# Substitutions in a nanobody against an S4 domain protein

The target is an RNA-binding S4 domain-containing protein from Alphaproteobacteria.

Target sequence: MRSRLDKWLWCARFYRTRVLAQAACERGAIRVNGSRTVKPHFLIGAGDVLTFAQGQTVRVVRVKALAERRGAAPDARTLYDDLSADPSPTEPRREPE

Starting nanobody, numbered sequentially rather than by an antibody scheme: QVQLVESGGGVVQPGRSLRLSCAASGFTSDKYNDGWYRQAPGKQRELVASIVGSTGRTNYADSVKGRFTISRDNSKNTMYLQMNSLKPEDTAVYYCAKIVLVAPNDLEDYWGQGTQVTVSS

This is the structural model for those sequences.
């Protein structure tokens, strides 16, 4: 079972709009299993690992589930395992700047 | 000019072990993801194991959990992949890679040349 990369990113709430998710894909912002793609329609499924930047952070997520619709934030967090998360959401890592 | 150099590949019998090394030079930030990837002929490249630079968190593909261990020696700026209980399906070219935050919302990828691992009787 597979989903479009841009739709999934939007459903998982990494981008506020589908247009922004699509644009991110087109400019090559997303690595799927280490390989950069420029195709918003690139198909992904459970087990795939996505790497992308979010502001000042390198995000690494494993696709856990596919989404049919964009839900609320708690629903979005069920779609992936955050492989870059540590520390907790209330105590972000102190980064040298 | 970040450079990655892999070593440690080879031909081994099933059940044996290999240790891959990836020496990095020219890099000083902790905003990165280090990883080992592999690609068998005609197949899509897959993530084998990774370490997040800022937290040290490690992650593994399901197919290698319990058999492979990724580690890093920061004093030598070197990443390792210990591969135990090797199987013929582990046969692939193994690449080390560093995916680095170079500006807000902007990543750059650095790849090694690859090292062949062949597991066959």
């Amino acid at each position: 079972m597979r989903s479009r990369l841009d739709k999934w990113l939007w459903c998982a709430r990494f981008y506020r709009t589908r247009v922004l998710a699509q644009a991110a894909c087109e400019r090559g912002a997303i690595r799927v299993n280490g390989s950069r793609t420029v195709k918003p329609h690139f198909l992904i499924g459970a087990g795939d690992v996505l790497t992308f930047a979010q502001g000042q952070t390198v995000r690494v997520v494993r696709v856990k589930a596919l989404a049919e619709r964009r839900g609320a934030a708690p629903d979005a967090r069920t779609l992936y395992d955050d492989l870059s998360a540590d520390p907790s959401p209330t105590e972000p890592r102190r980064e040298p700047e | 000019q970040v450079q990655l150099v892999e070593s440690g590949g080879g031909v081994v019998q099933p059940g044996r072990s290999l240790r891959l090394s990836c020496a990095a030079s020219g890099f000083t930030s902790d905003k990165y993801n280090d990883g080992w990837y592999r690609q068998a002929p005609g197949k899509q490249r897959e993530l084998v194991a990774s370490i997040v630079g800022s937290t040290g968190r490690t992650n593994y593909a399901d197919s290698v959990k319990g058999r492979f261990t990724i580690s890093r020696d920061n004093s030598k700026n070197t990443m390792y992949l210990q591969m135990n209980s090797l199987k013929p399906e582990d046969t692939a070219v193994y690449y080390c890679a560093k995916i680095v935050l170079v500006a807000p919302n902007d990543l750059e990828d650095y790849w090694g040349q690859g090292t062949q691992v062949t597991v066959s009787s």

Every structure and change in binding described here is computed, not measured.

## 1. Ser54 to Glu

The Ser54 to Glu substitution in CDR2 is predicted to enhance affinity. Neither side chain holds a steady contact with the target, so the gain has no direct explanation, although binder Asn59 acquires a hydrogen bond to target Arg62. This variant becomes the template, the best design so far, on which further substitutions are made.

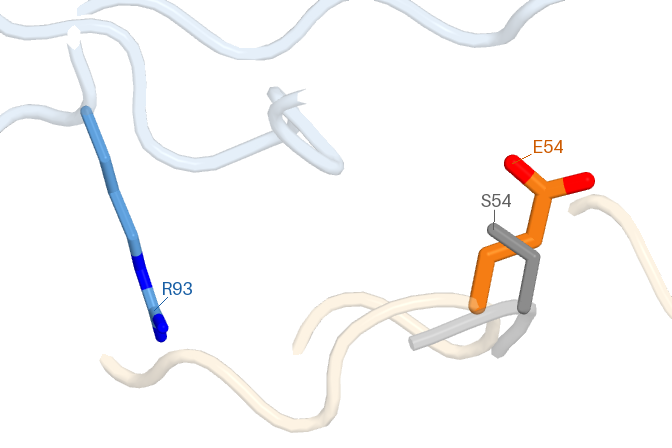
Ser54 to Glu with target Arg93, showing the old side chain in gray, the new in orange and the target in blue. In every panel, a dashed line is a polar contact in that particular model; some don't hold up in repeat predictions, and the text doesn't count them.

## 2. Leu101 to Ile, Pro104 to Ala, Asp106 to Ser, Asp109 to Phe

In the modeled complex, this CDR3 variant binds about as favorably as the template, which is retained. Ile101 keeps the contact with target Gln56 and adds Ala53 and Val58. Phe109 trades a salt bridge with target Arg31 for packing against Arg31, Gly34 and Thr51. Binder positions 104 and 106 remain peripheral. Gains and losses may cancel.

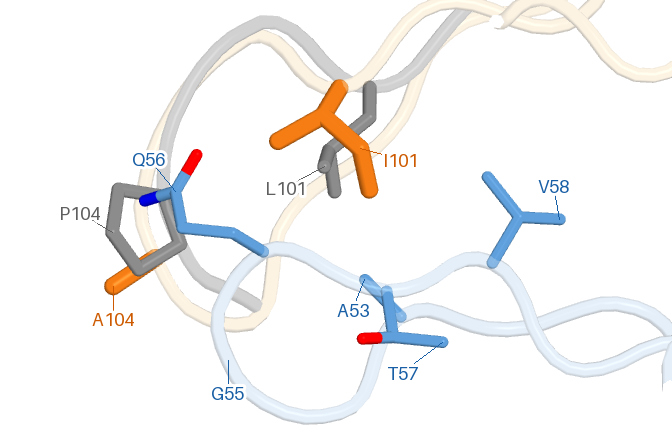
Leu101 to Ile and Pro104 to Ala, with target Ala53 and Gly55 through Val58.

## 3. Pro104 to Asn

The predicted affinity with Pro104 to Asn trails that of the template. Proline only grazes target Gly55 and Gln56, whereas asparagine rests against the first and hydrogen-bonds to the second. However, binder Thr55 loses its bond to the backbone of target Leu83. Proline also restricts backbone motion, which may be useful in CDR3, though alanine is tolerated here among the substitutions of variant 2.

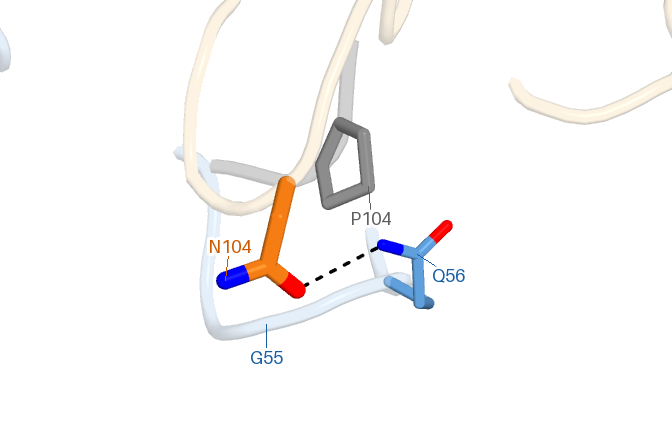
Pro104 to Asn, with target Gly55 and Gln56.

## 4. Leu107 to Asp

What is modeled here is Leu107 to Asp in CDR3, and it appears to impair binding severely. Leucine lies against target Arg31, Thr51, Phe52 and Ala53 while its backbone hydrogen-bonds to Arg31. The variant cannot be placed reliably on the target. A short, charged side chain probably sacrifices that packing and is costly to remove from water, even with an arginine nearby.

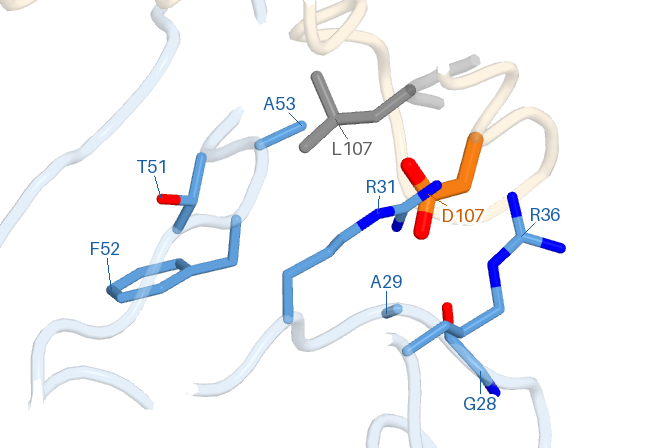
Leu107 to Asp laid onto the template's pose, with target residues including Arg31, Thr51, Phe52 and Ala53.

## 5. Leu101 to Phe, Asp109 to Asn

This variant's predicted grip is tighter than before, and it becomes the template. The larger Phe101 reaches target Ala53 and Thr57 as well as Gln56. Asn109 replaces the salt bridge to target Arg31 with a hydrogen bond and adds another to the backbone of Gly34. Elsewhere, binder Asn33 gains a bond to target Thr51, while binder Asn105 loses its bonds to target Gly55. This comparison alone cannot divide the credit.

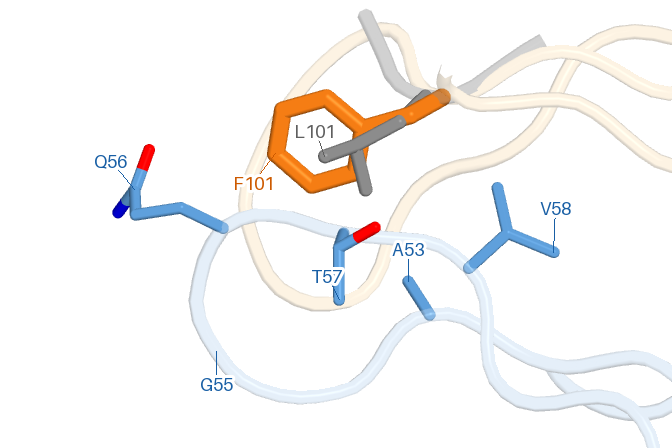
Leu101 to Phe, with target Ala53 and Gly55 through Val58.

## 6. Thr55 to Val, Arg57 to Trp, Ala103 to Gly, Leu107 to Met

Together, these substitutions are predicted to reduce affinity sharply, and no dependable complex emerges. In the template, Thr55 and Arg57 of CDR2 hydrogen-bond to the target backbone at Asp82, Leu83 and Ala85. Their more hydrophobic replacements may forfeit those bonds, while glycine could loosen CDR3 and methionine could fit the Leu107 site poorly. No single cause is isolated.

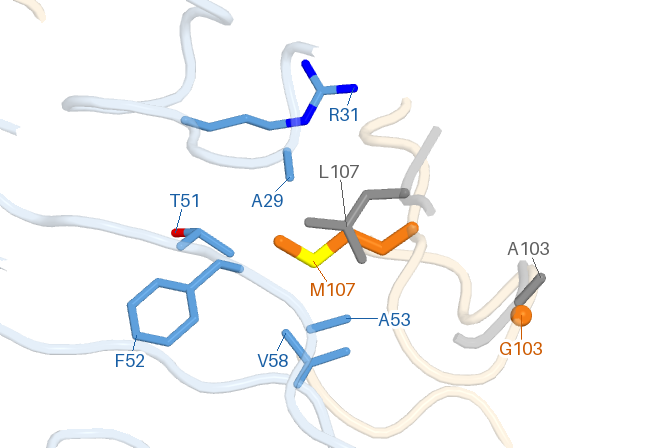
Leu107 to Met and Ala103 to Gly, with target residues including Arg31, Thr51, Phe52 and Ala53.

## 7. Asn109 to Asp

In the model, the Asn109 to Asp variant binds far less favorably than the template. The salt bridge with target Arg31 returns, but the bond to the Gly34 backbone disappears, as does that between binder Asn33 and target Thr51.

This reversal isolates one substitution from variant 5 and shows that Asn109 matters. An amide can donate a hydrogen bond to a backbone carbonyl and a carboxylate cannot, which plausibly outweighs the charge pairing.

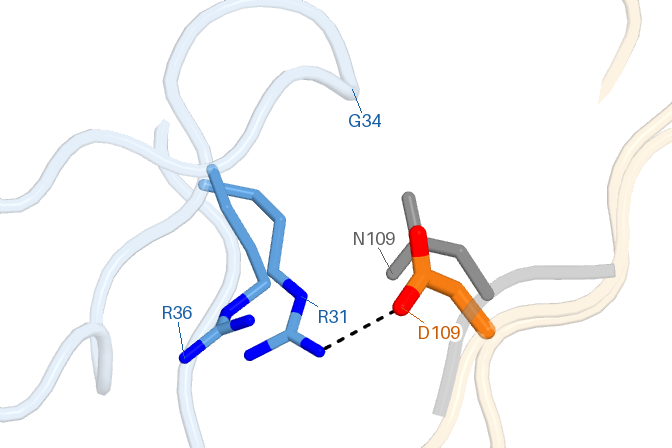
Asn109 to Asp, with target Arg31, Gly34 and Arg36.

## 8. Val52 to Asn, Glu54 to Met, Ala103 to Ile, Asn109 to Arg

The computed affinity of this combination falls far below the template's, with no trustworthy binding geometry. Binder Val52 ordinarily sits against target Val60, Leu83 and Ser84, a largely nonpolar patch that may suit asparagine poorly. Arg109 would also bring a positive charge close to target Arg31. Either could contribute, but neither is separated from the other substitutions.

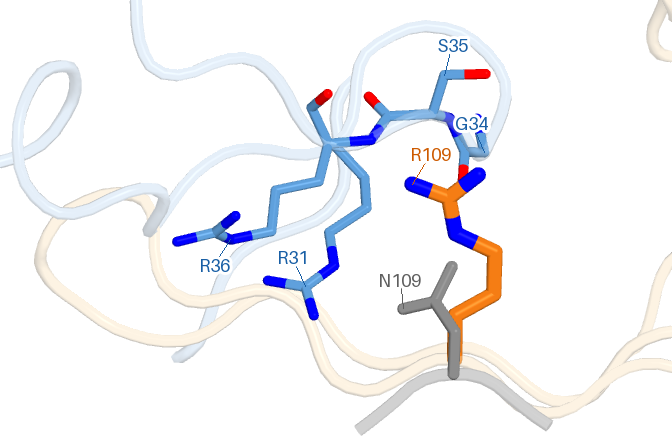
Asn109 to Arg laid onto the template's pose, with target Arg31, Gly34, Ser35 and Arg36.

## 9. Tyr32 to Ser, Glu54 to Ser, Arg57 to His, Phe101 to Leu

Modeled together, these substitutions appear to enhance binding, and the variant becomes the template. His57 gives up arginine's bonds to the backbone of target Asp82 and Ala85, but its compact ring packs against Pro87 as well as Leu83. Ser32 in CDR1, like the tyrosine, merely brushes target Val58.

Ser54 and Leu101 restore the starting residues and give up contact with target Thr57, while binder Asn105 recovers its bonds to target Gly55. Glu54 and Phe101 are thus dispensable in this setting, though the gain belongs to the combination.

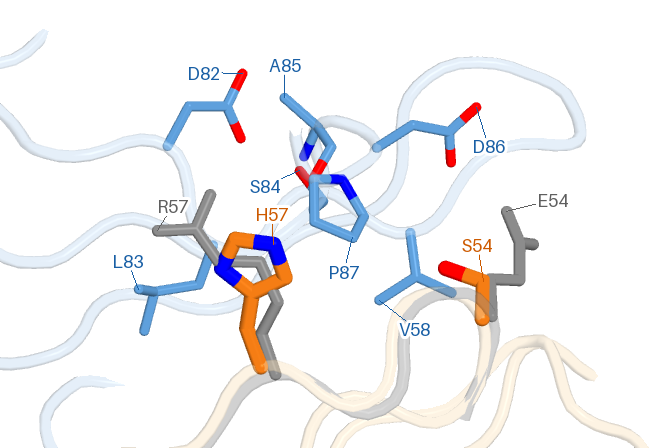
Arg57 to His and Glu54 to Ser, with target Val58 and Asp82 through Pro87.

## 10. Asn33 to Val

With Asn33 to Val in CDR1, the nanobody's predicted grip is much looser. Valine keeps the contact with target Val60 and adds Val58, but its side chain cannot hydrogen-bond to Thr51. Binder Lys31 also loses its bond to the backbone of target Gln56. Added nonpolar contact seems a poor exchange for these polar links.

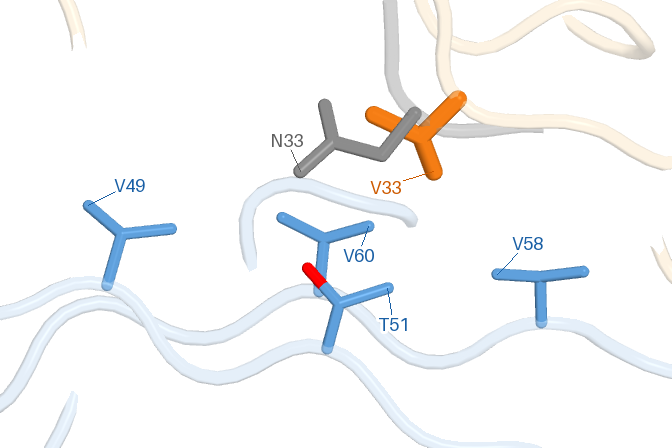
Asn33 to Val, with target Val49, Thr51, Val58 and Val60.

## 11. Ile99 to His, Asn105 to Val

This pair of CDR3 substitutions is expected to reduce affinity greatly. Ile99 fits against target Arg31, Gly34 and Thr51, of which histidine retains only Thr51. Val105 loses the hydrogen bonds to target Gly55, including one made by the binder's backbone, and the nanobody shifts on the target. Either substitution could drive the loss.

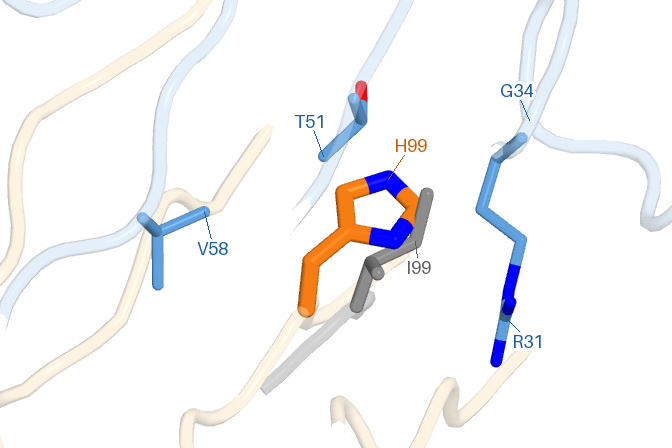
Ile99 to His, with target Arg31, Gly34, Thr51 and Val58.

## 12. Thr55 to Ser

In the computed complex, the Thr55 to Ser variant binds about as favorably as the template. Both residues hydrogen-bond to the backbone of target Leu83 and lie against Ser84. Serine keeps the hydroxyl and lacks only a methyl group, which apparently contributes little. The template keeps Thr55.

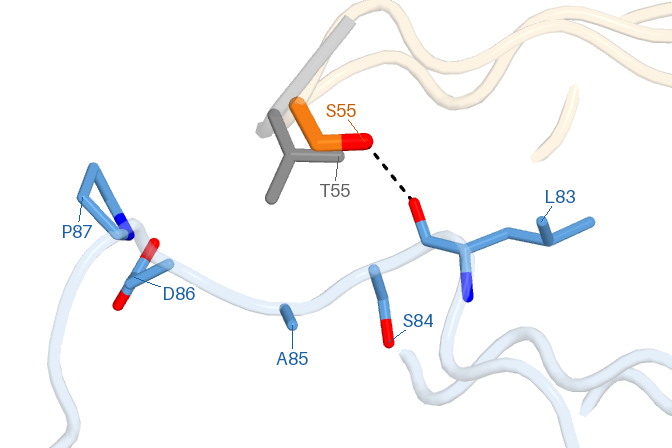
Thr55 to Ser, with target Leu83 through Pro87.

## 13. Ile99 to Asn

The predicted affinity with Ile99 to Asn trails the template's by a wide margin. Asparagine scarcely reaches target Arg31 and Gly34 and loses Thr51. Because this substitution stands alone, it shows that position 99 matters, probably because a smaller, polar side chain cannot reproduce isoleucine's hydrophobic packing.

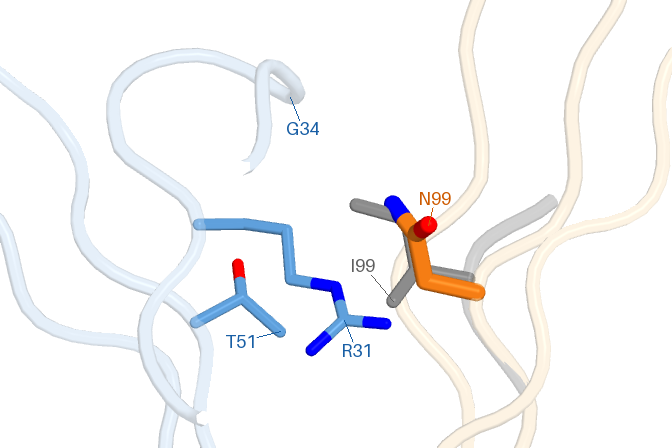
Ile99 to Asn, with target Arg31, Gly34 and Thr51.

## 14. Asn59 to Gln, Leu107 to Gln

When modeled, this pair appears to impair binding severely, leaving no credible bound arrangement. In the template, Asn59 of CDR2 touches target Val49 and hydrogen-bonds to Arg62, a geometry that a longer amide might disturb. Gln107 puts a polar group at leucine's packing site. That echoes variant 4, although position 59 may share the blame.

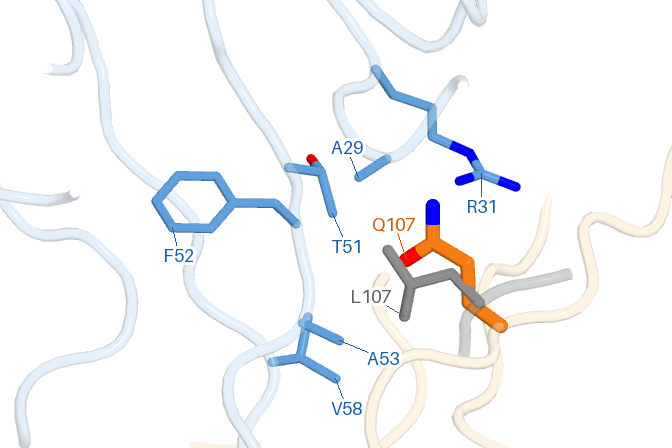
Leu107 to Gln laid onto the template's pose, with target residues including Arg31, Thr51, Phe52 and Ala53.

## 15. Ile99 to Tyr

The Ile99 to Tyr variant's computed grip is far looser than the template's. Despite its size, tyrosine packs only against target Thr51, and binder Asn33 loses its contacts with target Thr51 and Val60. Alongside the histidine and asparagine results, this suggests that the site favors a branched aliphatic shape over both rings and small polar groups.

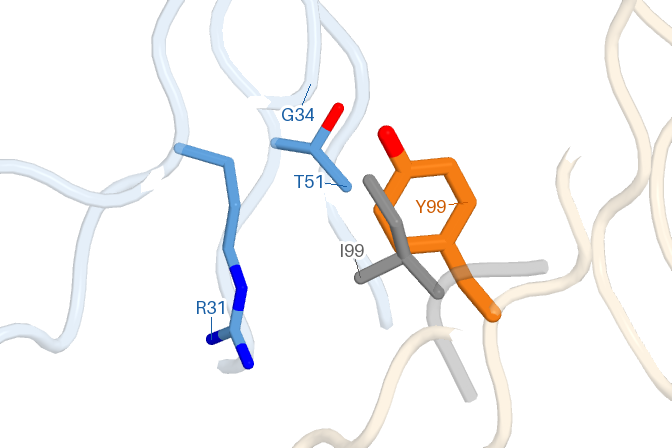
Ile99 to Tyr, with target Arg31, Gly34 and Thr51.

## 16. Lys31 to Gln, Asp106 to Lys

These substitutions are predicted to be roughly neutral for affinity, so the template stands. Gln31 in CDR1 bonds to the target backbone at Val58 instead of Gln56 and leans on Thr57, perhaps an even trade. Binder position 106 only skims target Ala53 with either side chain, which may explain why reversing its charge is tolerated.

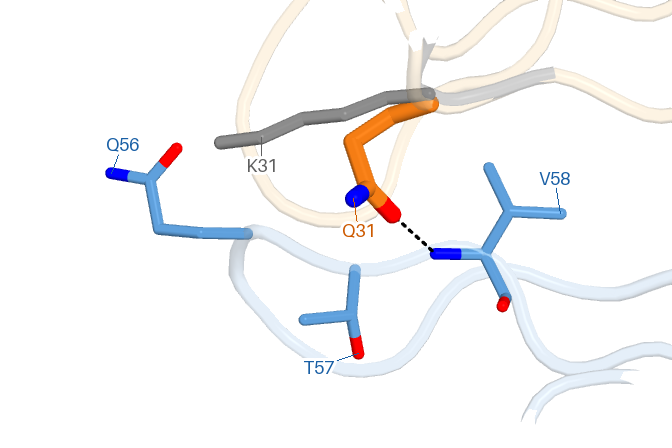
Lys31 to Gln, with target Gln56, Thr57 and Val58.

## 17. His57 to Tyr, Leu101 to Asn, Glu108 to Trp, Asn109 to Asp

In the model, this variant binds much less favorably than the template. Tyr57 keeps target Pro87 but exchanges Leu83 for Asp86. Asn101 adds a bond to the backbone of target Thr57, and Trp108 remains peripheral. Asp109 again forms the salt bridge with target Arg31 and loses the Gly34 bond. Variant 7 makes it a likely contributor, without clearing the others.

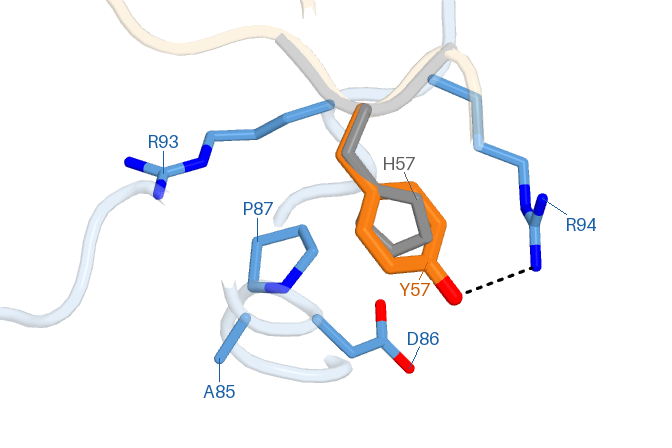
His57 to Tyr, with the template laid onto the new pose and target Ala85, Asp86, Pro87, Arg93 and Arg94 drawn.

## 18. Thr55 to Val, Ile99 to Asn, Leu101 to Asn, Pro104 to Leu

The affinity predicted for this set lies far below the template's, and its placement is too uncertain to assign contacts. Asn99, already damaging alone in variant 13, may suffice to explain this. Val55 also lacks the hydroxyl that probably bonds to target Leu83, and the remaining substitutions alter CDR3 beside target Gly55 and Gln56.

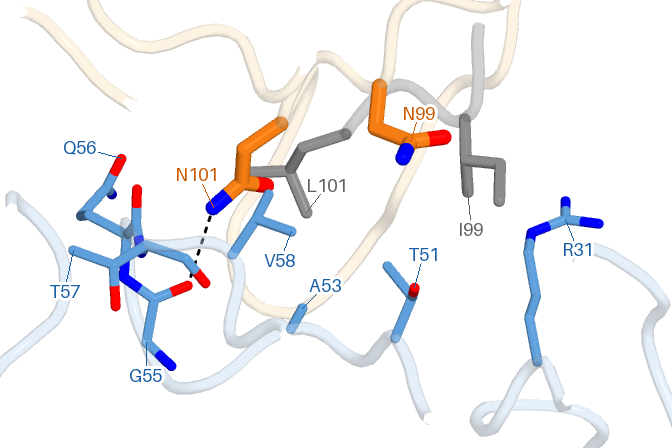
Leu101 to Asn and Ile99 to Asn, with target Arg31, Thr51, Ala53 and Gly55 through Val58.

## The resulting design and what the target favors

The best design overall is variant 9: QVQLVESGGGVVQPGRSLRLSCAASGFTSDKSNDGWYRQAPGKQRELVASIVGSTGHTNYADSVKGRFTISRDNSKNTMYLQMNSLKPEDTAVYYCAKIVLVAPNDLENYWGQGTQVTVSS

It differs from the start by Tyr32 to Ser, Arg57 to His and Asp109 to Asn. It is predicted to bind far better than the starting nanobody, with a confidently modeled interface.

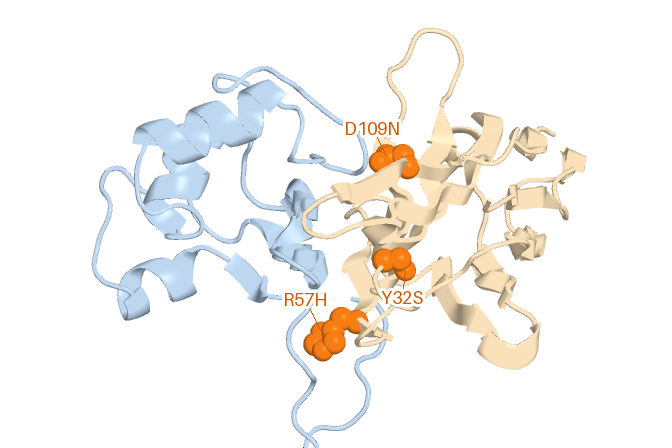
The final complex, with the target pale blue, the binder pale orange and side chains that differ from the start as orange spheres.

The predictions favor a CDR3 closely fitted around target Arg31, Gly34 and Thr51 through Ala53. That means branched hydrophobic side chains at binder Ile99 and Leu107, and a neutral amide at Asn109 that bonds to both target Arg31 and the Gly34 backbone. In CDR1, they favor Asn33, with its hydrogen bond to target Thr51.

CDR2 covers the target's Leu83 region with nonpolar Val52, a small hydroxyl residue at 55 and His57, while binder Asn59 bonds to target Arg62. Binder Asn105 and framework Tyr37 and Leu47 add further contacts. Apart from position 55, these supporting residues are not tested individually. Binder positions 31, 54, 101 and 106 appear more accommodating.

The predictions disfavor polar or aromatic replacements at 99, aspartate and probably other polar residues at 107, valine at 33, and aspartate at 109, despite the salt bridge it offers.